Mutating an antibody Fv against UPF0102 protein FGL98_13345

The surface our antibody covers on UPF0102 protein FGL98_13345 is a patch of beta strands, with a helix on one side and a loop on the other. It offers hydrophobic side chains, backbone available for hydrogen bonding, and a scattering of charges. Every structure and outcome we discuss comes from a computer model, and none has been tested in the laboratory.

Here is the target: MTDVSPPAAKEPGAERRRADPRHDLGRRGEETAARYLQSRGLVLIDRNWRCREGEIDIVALDEGADTLVVVEVKTRTSTRFGTPVEAVTPVKAARLRRLASCWLRDHPLGVARVRIDVIGVLAPRGGRPQITHISDVTS

And here is the starting Fv, our first lead: VH: QVQLVQSGAEVKKPGASVKVSCKAFGYNSTKYFLHWVRQAPGQGLEWVGWIYPKRGFTNYAQKFQGRVTMTRDTSISTAYMELSRLRSDDTAVYYCARNQTKNVVNDPLAYWGQGTMVTVSS VL: DIQMTQSPSSVSASVGDRVTIACRASQSIADYLNWYQQRPGKAPQLLIYAADNLESGVPSRFSGSGSGTDFTLTINSLQPEDFATYYCQQDYGTPLTFGGGTKLEIK

Co-folded model of the target and the binder:
């Protein structure tokens, strides 16, 4: 029996049961937020999109409201330094609106509205993640 | 049973356009992203873009911007990919493929059409 | 763009062998990694999704593992019908990208 393997391969079977320590906290939070948005009925049309002016974590469509939703995800492991969701500053809101405009320039969609949402993910080590969703933070 | 059936092979000259169709059976085609993926002879797979048929929204790989147009006719559950200003290196099999889960693009490509060979030659 | 690097590009093995194929992403993609099998002249078929979930109807001799940047596909007890090309693919973000493929030839 011949085993053709790359050099760094590890036993596969046992590792499914443990969190991969190489996962970035922020990326785990984005996955949690994406699953949350799907469960709320949003259509996820882009992720991790970048342009000259910055990055968008998640782009979603709220079909019932004919609204493109630009989502910022904030992840923390504890509330010691405040909650994961804080009011969006005017500077940040302006940047997120510019990013939404950049995305729409590249993806000319006929939507009635654009809104910005923030999802806070509190992801304690060894505990269940908790979601805080603030819709339309710039209205 | 979910099935995607594509139009037949095409032979085109450089500079022409081609329009490939993909007809959906066995599911509500408006709720699933449909992707187009191509494969040049002896080469790997290359993503061209997607369409969300309910709204007609599209997203194209940068390489194809300005040359590809994806459309659909929801009344006959059919999507189309048109590629213009064809070059010899556009010779490939073009596949349509559907995501596994409705309303999510970050999802595996669970169902594939049979492929459409497009040959671009003088 | 997220680059997907597969190794080896080809492998020759015997029925009953254990084969492992590697896939590396140029950045973390969490578990947004899929594997496809493509037999000659056929469309790709989904084999494994989300790094380690077998698609319905896929034999248990296939398994996937990994997360982040490093992923593997393992075929235990290789069968004659496993002759095919295998592709990894990320669906973390657009553009969607595939590895270059690994052609598995049965001796």
């Amino acid at each position: 029996m011949t085993d053709v393997s790359p050099p760094a391969a590890k036993e596969p079977g046992a590792e499914r049961r443990r969190a991969d320590p190489r996962h970035d906290l922020g990326r785990r939070g984005e996955e949690t937020a994406a699953r949350y948005l799907q469960s709320r009925g949003l259509v996820l049309i882009d992720r991790n999109w970048r342009c000259r002016e910055g990055e968008i974590d998640i782009v979603a469509l709220d079909e019932g409201a004919d609204t493109l939703v630009v989502v910022e995800v904030k992840t923390r492991t504890s509330t010691r330094f405040g909650t994961p969701v804080e009011a969006v500053t005017p500077v940040k809101a302006a940047r997120l609106r510019r990013l939404a405009s950049c995305w729409l320039r590249d993806h000319p969609l006929g939507v009635a509205r654009v809104r910005i949402d923030v999802i806070g993910v509190l992801a304690p080590r060894g505990g269940r993640p908790q979601i805080t969703h603030i819709s339309d933070v710039t209205s | 049973q979910v099935q995607l059936v594509q139009s037949g092979a095409e032979v085109k000259k450089p500079g022409a356009s081609v329009k490939v169709s993909c007809k959906a059976f066995g599911y509500n085609s408006t709720k699933y992203f449909l992707h187009w993926v191509r494969q040049a002879p002896g080469q790997g797979l290359e993503w061209v873009g997607w369409i969300y048929p309910k709204r007609g929204f599209t997203n194209y790989a940068q390489k194809f911007q300005g040359r590809v147009t994806m459309t659909r006719d929801t009344s006959i559950s059919t999507a189309y990919m048109e590629l213009s200003r064809l070059r010899s290196d556009d010779t490939a099999v073009y596949y349509c493929a559907r995501n596994q889960t409705k309303n999510v693009v970050n999802d595996p490509l669970a169902y594939w059409g049979q492929g459409t060979m497009v040959t671009v030659s003088s | 763009d997220i680059q997907m690097t597969q190794s080896p590009s080809s492998v020759s093995a015997s029925v009953g062998d254990r084969v492992t194929i590697a896939c590396r992403a140029s950045q973390s993609i969490a578990d947004y990694l899929n594997w496809y099998q493509q037999r000659p002249g056929k469309a790709p078929q989904l084999l494994i999704y989300a790094a380690d979930n077998l698609e319905s109807g896929v034999p248990s001799r296939f398994s996937g593992s990994g997360s982040g940047t490093d992923f593997t596909l393992t075929i235990n007890s290789l069968q004659p019908e496993d002759f095919a090309t295998y592709y990894c693919q990320q669906d973390y973000g657009t553009p969607l990208t595939f590895g270059g493929g690994t052609k598995l030839e049965i001796k």

Numbering runs sequentially along each chain, without an antibody scheme. I label the binder's residues heavy-chain or light-chain, and all other numbered residues belong to the target.

We begin with heavy-chain F57L, which scores about level with the starting design. The phenylalanine, in CDR-H2, rests against the target's Leu61, Leu109 and Val111. Leucine keeps Leu109 and picks up Ile45 as the binder shifts. One set of hydrophobic contacts seems to substitute for another, and the mutation is not kept.

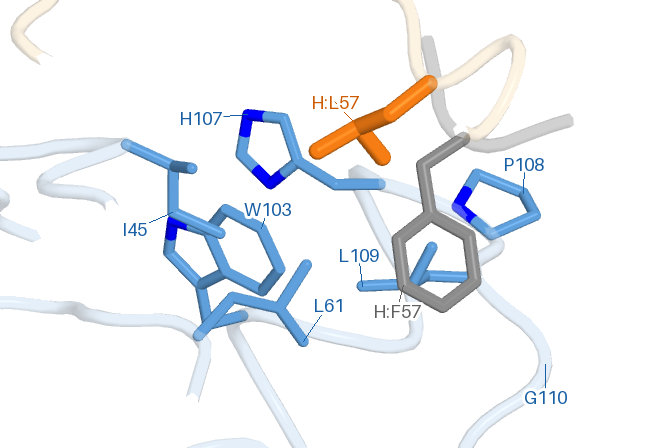
Heavy-chain F57L near Ile45, Leu61 and Leu109, with the old side chain gray, the new one orange and target residues blue. Here and below, any dashes link polar atoms that lie close in one sampled model; a bond that most other predictions lack is treated as absent in the text.

Round two combines heavy-chain Y52T/R55P with light-chain A30S, and predicted affinity falls sharply. The tyrosine ordinarily lies against Val43 and hydrogen-bonds to Glu63, the arginine forms a salt bridge with Asp66, and the alanine only grazes Glu31. The variant cannot be placed reliably. Losing both partners of those CDR-H2-facing acids is a plausible cause.

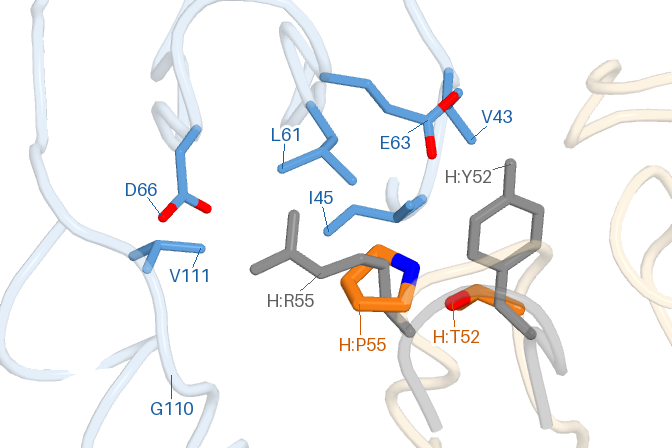
Heavy-chain Y52T/R55P, laid onto the earlier pose, near the target's Val43, Glu63 and Asp66.

Round three, heavy-chain Y52H with light-chain Y92W, scores far below the current lead. Both mutations remove a hydrogen-bonding tyrosine, the first facing Glu63 and the second Asn48. The new rings may not reproduce that geometry, but there is no dependable structure to tell us.

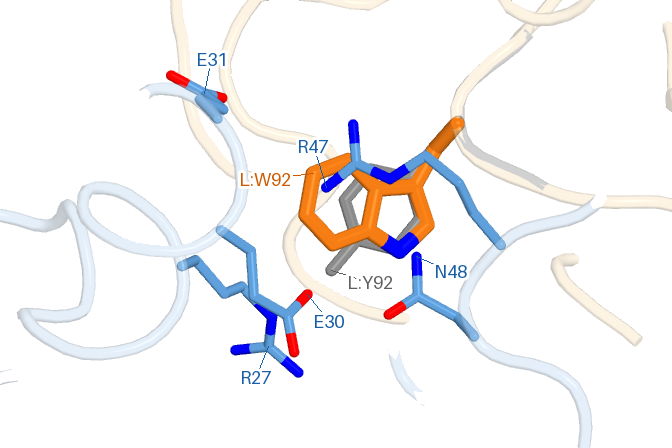
Light-chain Y92W, laid onto the earlier pose, near the target's Arg47 and Asn48.

In round four, heavy-chain V105P alone makes predicted affinity fall steeply. This CDR-H3 valine sits against Ile45, and with proline the binder's placement becomes uncertain. Proline restricts the backbone and lacks an amide hydrogen, which the loop may not tolerate in this sequence context.

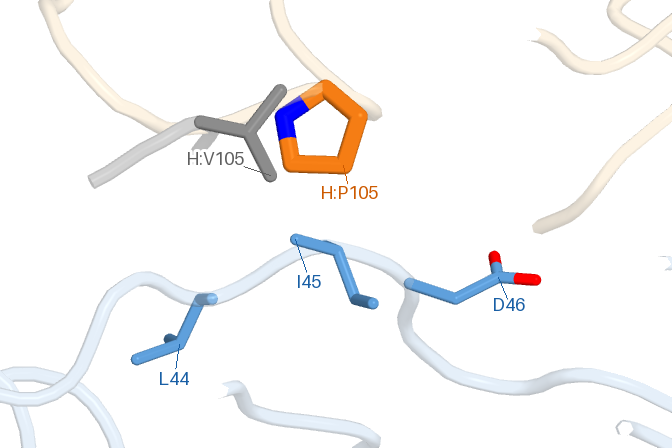
Heavy-chain V105P beside the target's Leu44, Ile45 and Asp46.

Round five pairs heavy-chain F57L with light-chain Y92L and scores below the current lead. No trustworthy pose emerges. Since the first mutation is about neutral alone, suspicion falls on the second, whose side chain cannot hydrogen-bond to Asn48.

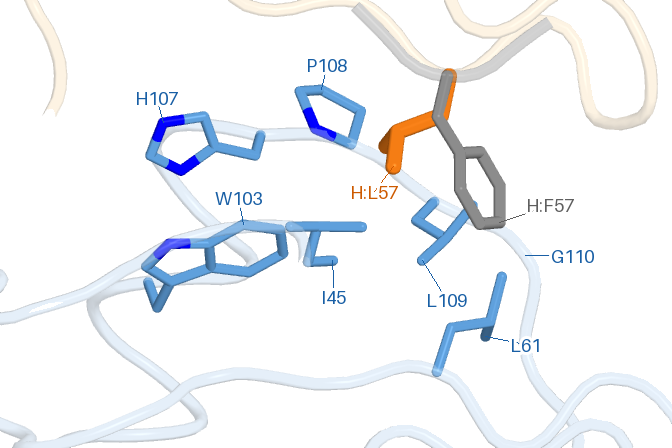
Heavy-chain F57L near the target's Ile45, Leu61 and Leu109.

With light-chain Y32L in round six, predicted affinity rises. The tyrosine lies against Glu31 and hydrogen-bonds to Arg47, whereas leucine merely brushes Glu31. The binder shifts, however: light-chain Tyr92 gains a backbone hydrogen bond to Asn48, and light-chain Asp31 no longer sits close to the like charge of Glu31. The benefit may therefore be indirect. This becomes the current lead.

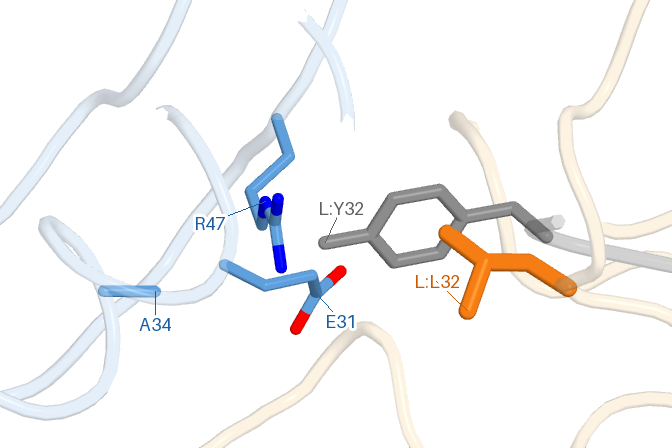
Light-chain Y32L beside the target's Glu31, Ala34 and Arg47.

Round seven brings heavy-chain F57L with light-chain A30G/Y92L, and scores far below the current lead. The heavy-chain leucine gains Ile45 but gives up Leu61, Gly110 and Val111. Glycine loosens alanine's contact with Arg27, and the light-chain leucine touches Asn48 without the hydrogen bond. These losses probably add up.

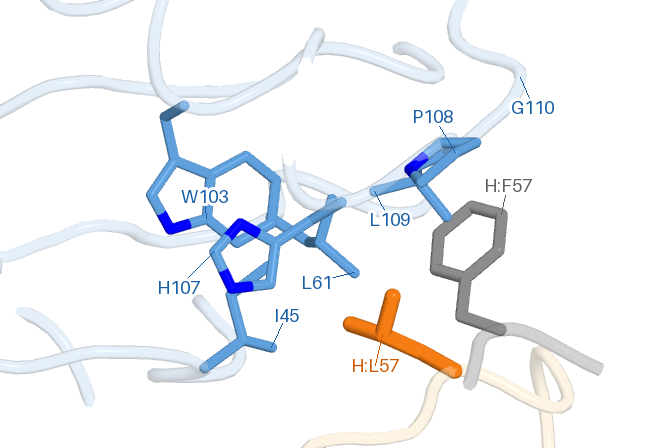
Heavy-chain F57L with the target's Ile45, Leu61, Leu109 and Gly110.

Round eight takes heavy-chain F57L by itself, and predicted affinity falls. Leucine again trades Leu61, Gly110 and Val111 for Ile45. So a mutation that is neutral in the starting design carries a cost here, perhaps because the shifted pose depends more on the broad aromatic ring.

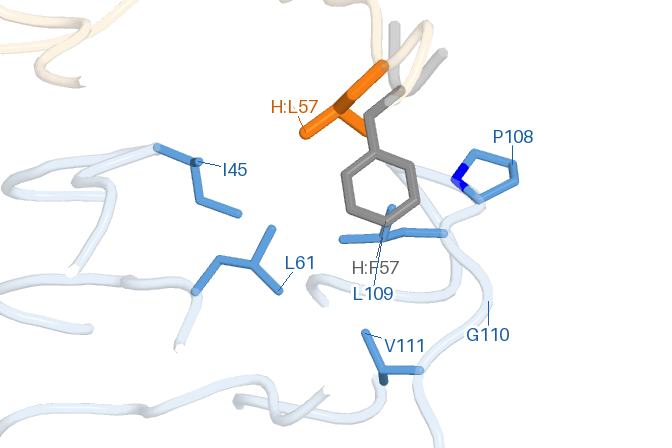
Heavy-chain F57L among the target's Ile45, Leu61, Leu109 and Val111.

In round nine, heavy-chain P108W with light-chain G93S scores above the current lead. Neither proline nor tryptophan makes lasting contact with the target, while serine settles against Asn48, where glycine only skims Arg47. Heavy-chain Lys102 gains a backbone hydrogen bond to Gln38, and heavy-chain Val105 adds Leu44 and Asp46, although heavy-chain Tyr52 lets go of Glu63. A better-seated CDR-H3 may explain the gain, but we cannot credit either mutation alone. Both are carried forward.

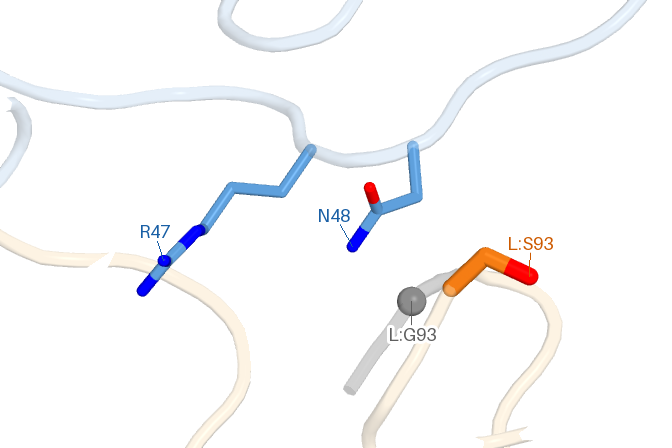
Light-chain G93S beside the target's Arg47 and Asn48.

Round ten introduces heavy-chain F57M/V104I and light-chain L32V, and predicted affinity falls. Methionine adds Trp103 and His107, isoleucine leaves Gln38 for Ile45 and a backbone bond with Leu44, and valine loses leucine's contact with Arg27. The binder sits in a different pose altogether, so no single contact explains the result.

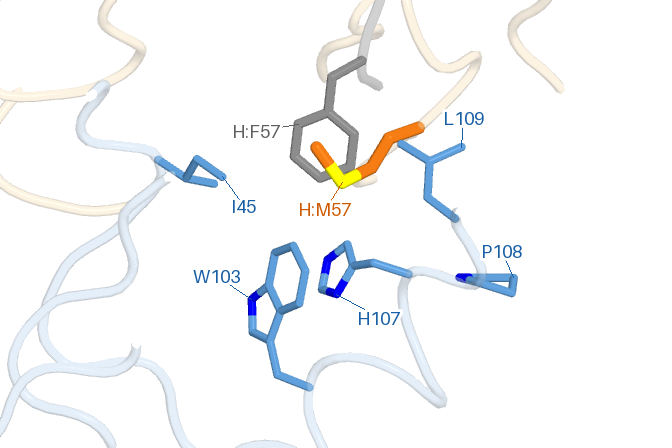
Heavy-chain F57M near the target's Trp103, His107 and Leu109.

Round eleven is heavy-chain V104T/V105P with light-chain D91S, and predicted affinity rises. Threonine keeps valine's contacts with Gln38 and Leu44. Proline still touches Leu44 but gives up the backbone hydrogen bond there, along with Ile45 and Asp46. The light-chain position has no persistent contact before or after. Elsewhere, heavy-chain Tyr52 regains Glu63 and heavy-chain Thr101 hydrogen-bonds to Gln38. Notice that this is the proline that is so costly in round four; its rigidity may suit the loop once the surroundings have changed. All three mutations enter the current lead.

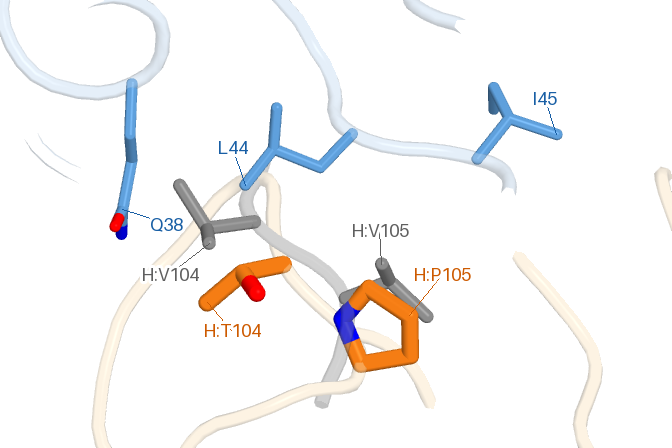
Heavy-chain V104T/V105P near the target's Gln38, Leu44 and Ile45, with the old binder laid onto the new pose.

Heavy-chain F57M with light-chain S28R, in round twelve, scores far below the current lead. Methionine keeps phenylalanine's partners. The serine, though, hydrogen-bonds to Asp24 and, through its backbone, Arg27, while arginine just reaches His23. A long, positive side chain may fit poorly there, and CDR-H3 also loses contacts with Gln38.

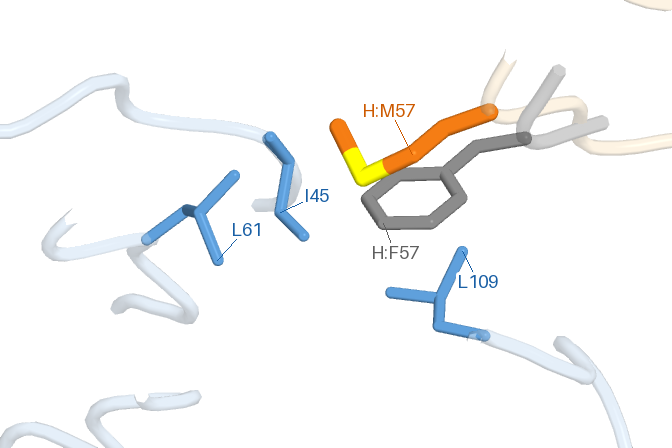
Heavy-chain F57M against the target's Ile45, Leu61 and Leu109.

Round thirteen isolates light-chain A30S, and predicted affinity falls a long way. Alanine rests on Arg28, whereas serine rests on Arg27. Across the interface, CDR-H3 loses packing on Leu44 and a hydrogen bond to Gln38. The local contacts do not explain why one added hydroxyl costs so much.

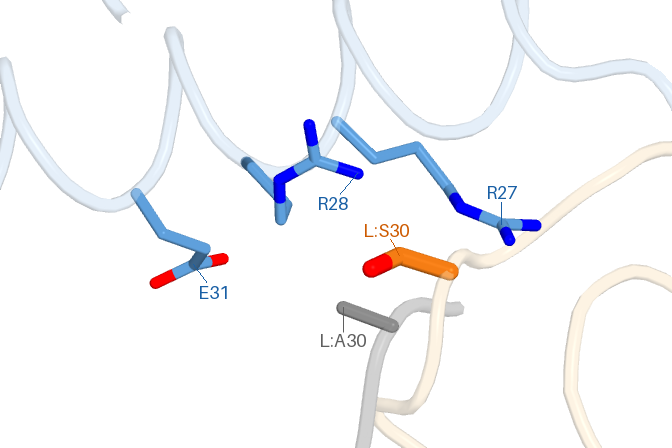
Light-chain A30S beside the target's Arg27, Arg28 and Glu31.

In round fourteen, heavy-chain S29F/T101G with light-chain Y92L scores far below the current lead. The first position makes no regular contact either way, and glycine loses threonine's hydrogen bond to Gln38. The tyrosine by now hydrogen-bonds to Glu30, Arg47 and the backbone of Arg27, while leucine simply leans on Arg27. Stripping out these polar contacts is the likely cost.

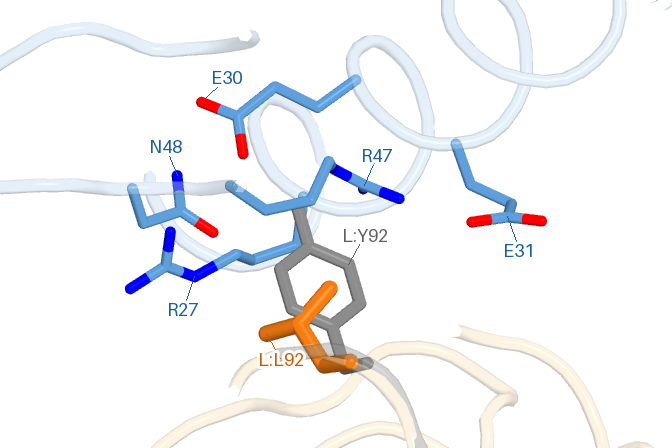
Light-chain Y92L among the target's Arg27, Glu30 and Arg47.

With heavy-chain K54H/N103W and light-chain L32Y in round fifteen, predicted affinity falls heavily. Histidine reduces lysine's salt bridge with Glu63 to a hydrogen bond. Tryptophan keeps asparagine's contacts with Val43 and Leu44, and the restored tyrosine hydrogen-bonds to Glu31 and Arg47. Those new bonds apparently cannot offset the lost salt bridge and a shift that loosens CDR-H3 from Gln38.

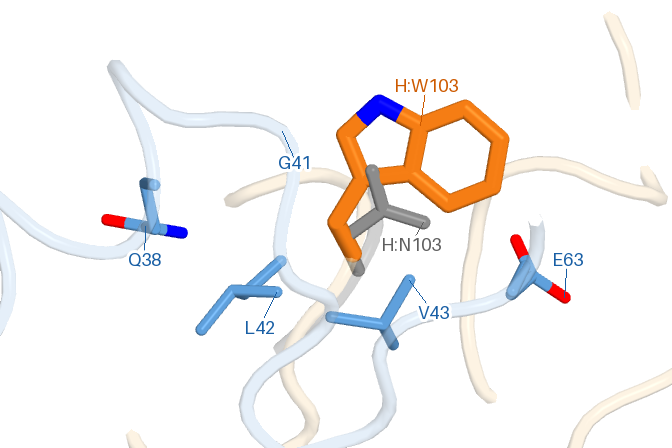
Heavy-chain N103W near the target's Gln38, Val43 and Glu63.

Round sixteen, light-chain A30G/D31S, scores below the current lead. Glycine gives up alanine's contact with Arg28. The aspartate now forms a salt bridge with Arg35, which serine exchanges for hydrogen bonds to Glu31. That looks like a poor trade, especially as light-chain Ser28 also loses packing on Asp24 and Arg27.

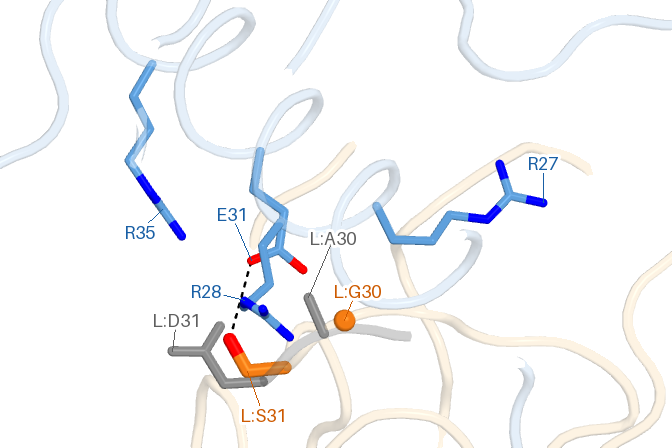
Light-chain A30G/D31S beside the target's Arg27, Arg28, Glu31 and Arg35.

Round seventeen makes heavy-chain F57H/P105I, and predicted affinity falls by a wide margin. Histidine keeps Leu61 and Leu109 but loses Ile45. Isoleucine reaches Ile45 and restores the backbone bond with Leu44, yet CDR-H3 loses its hydrogen bonds to Gln38. A polar ring on a hydrophobic patch, a less constrained loop, or both could be responsible.

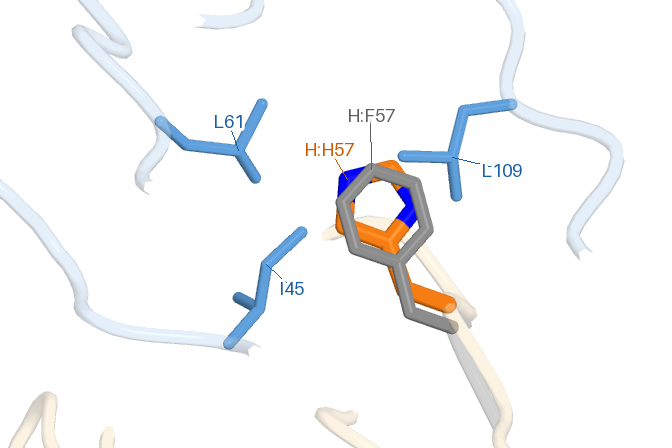
Heavy-chain F57H near the target's Ile45, Leu61 and Leu109.

The best design is therefore the one from round eleven, which scores far above the start and carries heavy-chain V104T/V105P/P108W and light-chain Y32L/D91S/G93S. Here is its sequence: VH: QVQLVQSGAEVKKPGASVKVSCKAFGYNSTKYFLHWVRQAPGQGLEWVGWIYPKRGFTNYAQKFQGRVTMTRDTSISTAYMELSRLRSDDTAVYYCARNQTKNTPNDWLAYWGQGTMVTVSS VL: DIQMTQSPSSVSASVGDRVTIACRASQSIADLLNWYQQRPGKAPQLLIYAADNLESGVPSRFSGSGSGTDFTLTINSLQPEDFATYYCQQSYSTPLTFGGGTKLEIK

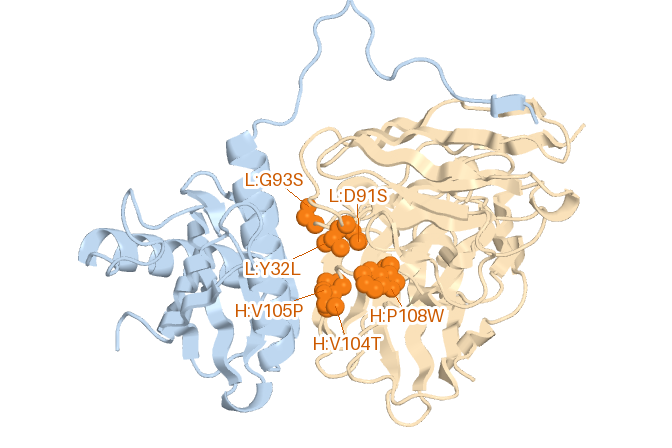
The final complex, with the target pale blue, the binder pale orange and side chains that differ from the start as orange spheres.

So what does this target want? In CDR-H2, the predictions favor aromatic rings over the hydrophobic patch: heavy-chain Phe57 on Ile45, Leu61 and Leu109, and heavy-chain Tyr52 on Val43 with a hydrogen bond to Glu63. Beside them they favor positive charges, with heavy-chain Lys54 and heavy-chain Arg55 meeting Glu63 and Asp66. In CDR-H3, they favor a loop that holds both Gln38 and Leu44, through the hydroxyl of heavy-chain Thr101, the backbone of heavy-chain Asn103, and the compact threonine and proline that follow.

Along the helix, the predictions favor small residues at light-chain Ser28 and light-chain Ala30, an acid facing Arg35, light-chain Leu32 in place of tyrosine, and the hydrogen-bonding ring of light-chain Tyr92. The light-chain framework also meets the target's N-terminus in the model, though no round tests that contact.

The changes to avoid, on these predictions, are those that replace the interface aromatics of CDR-H2 and CDR-L3, break the salt bridges or draw CDR-H3 off Gln38. Much of that evidence comes from combined mutations, and as heavy-chain F57L and V105P show, a mutation needs judging again whenever its surroundings change.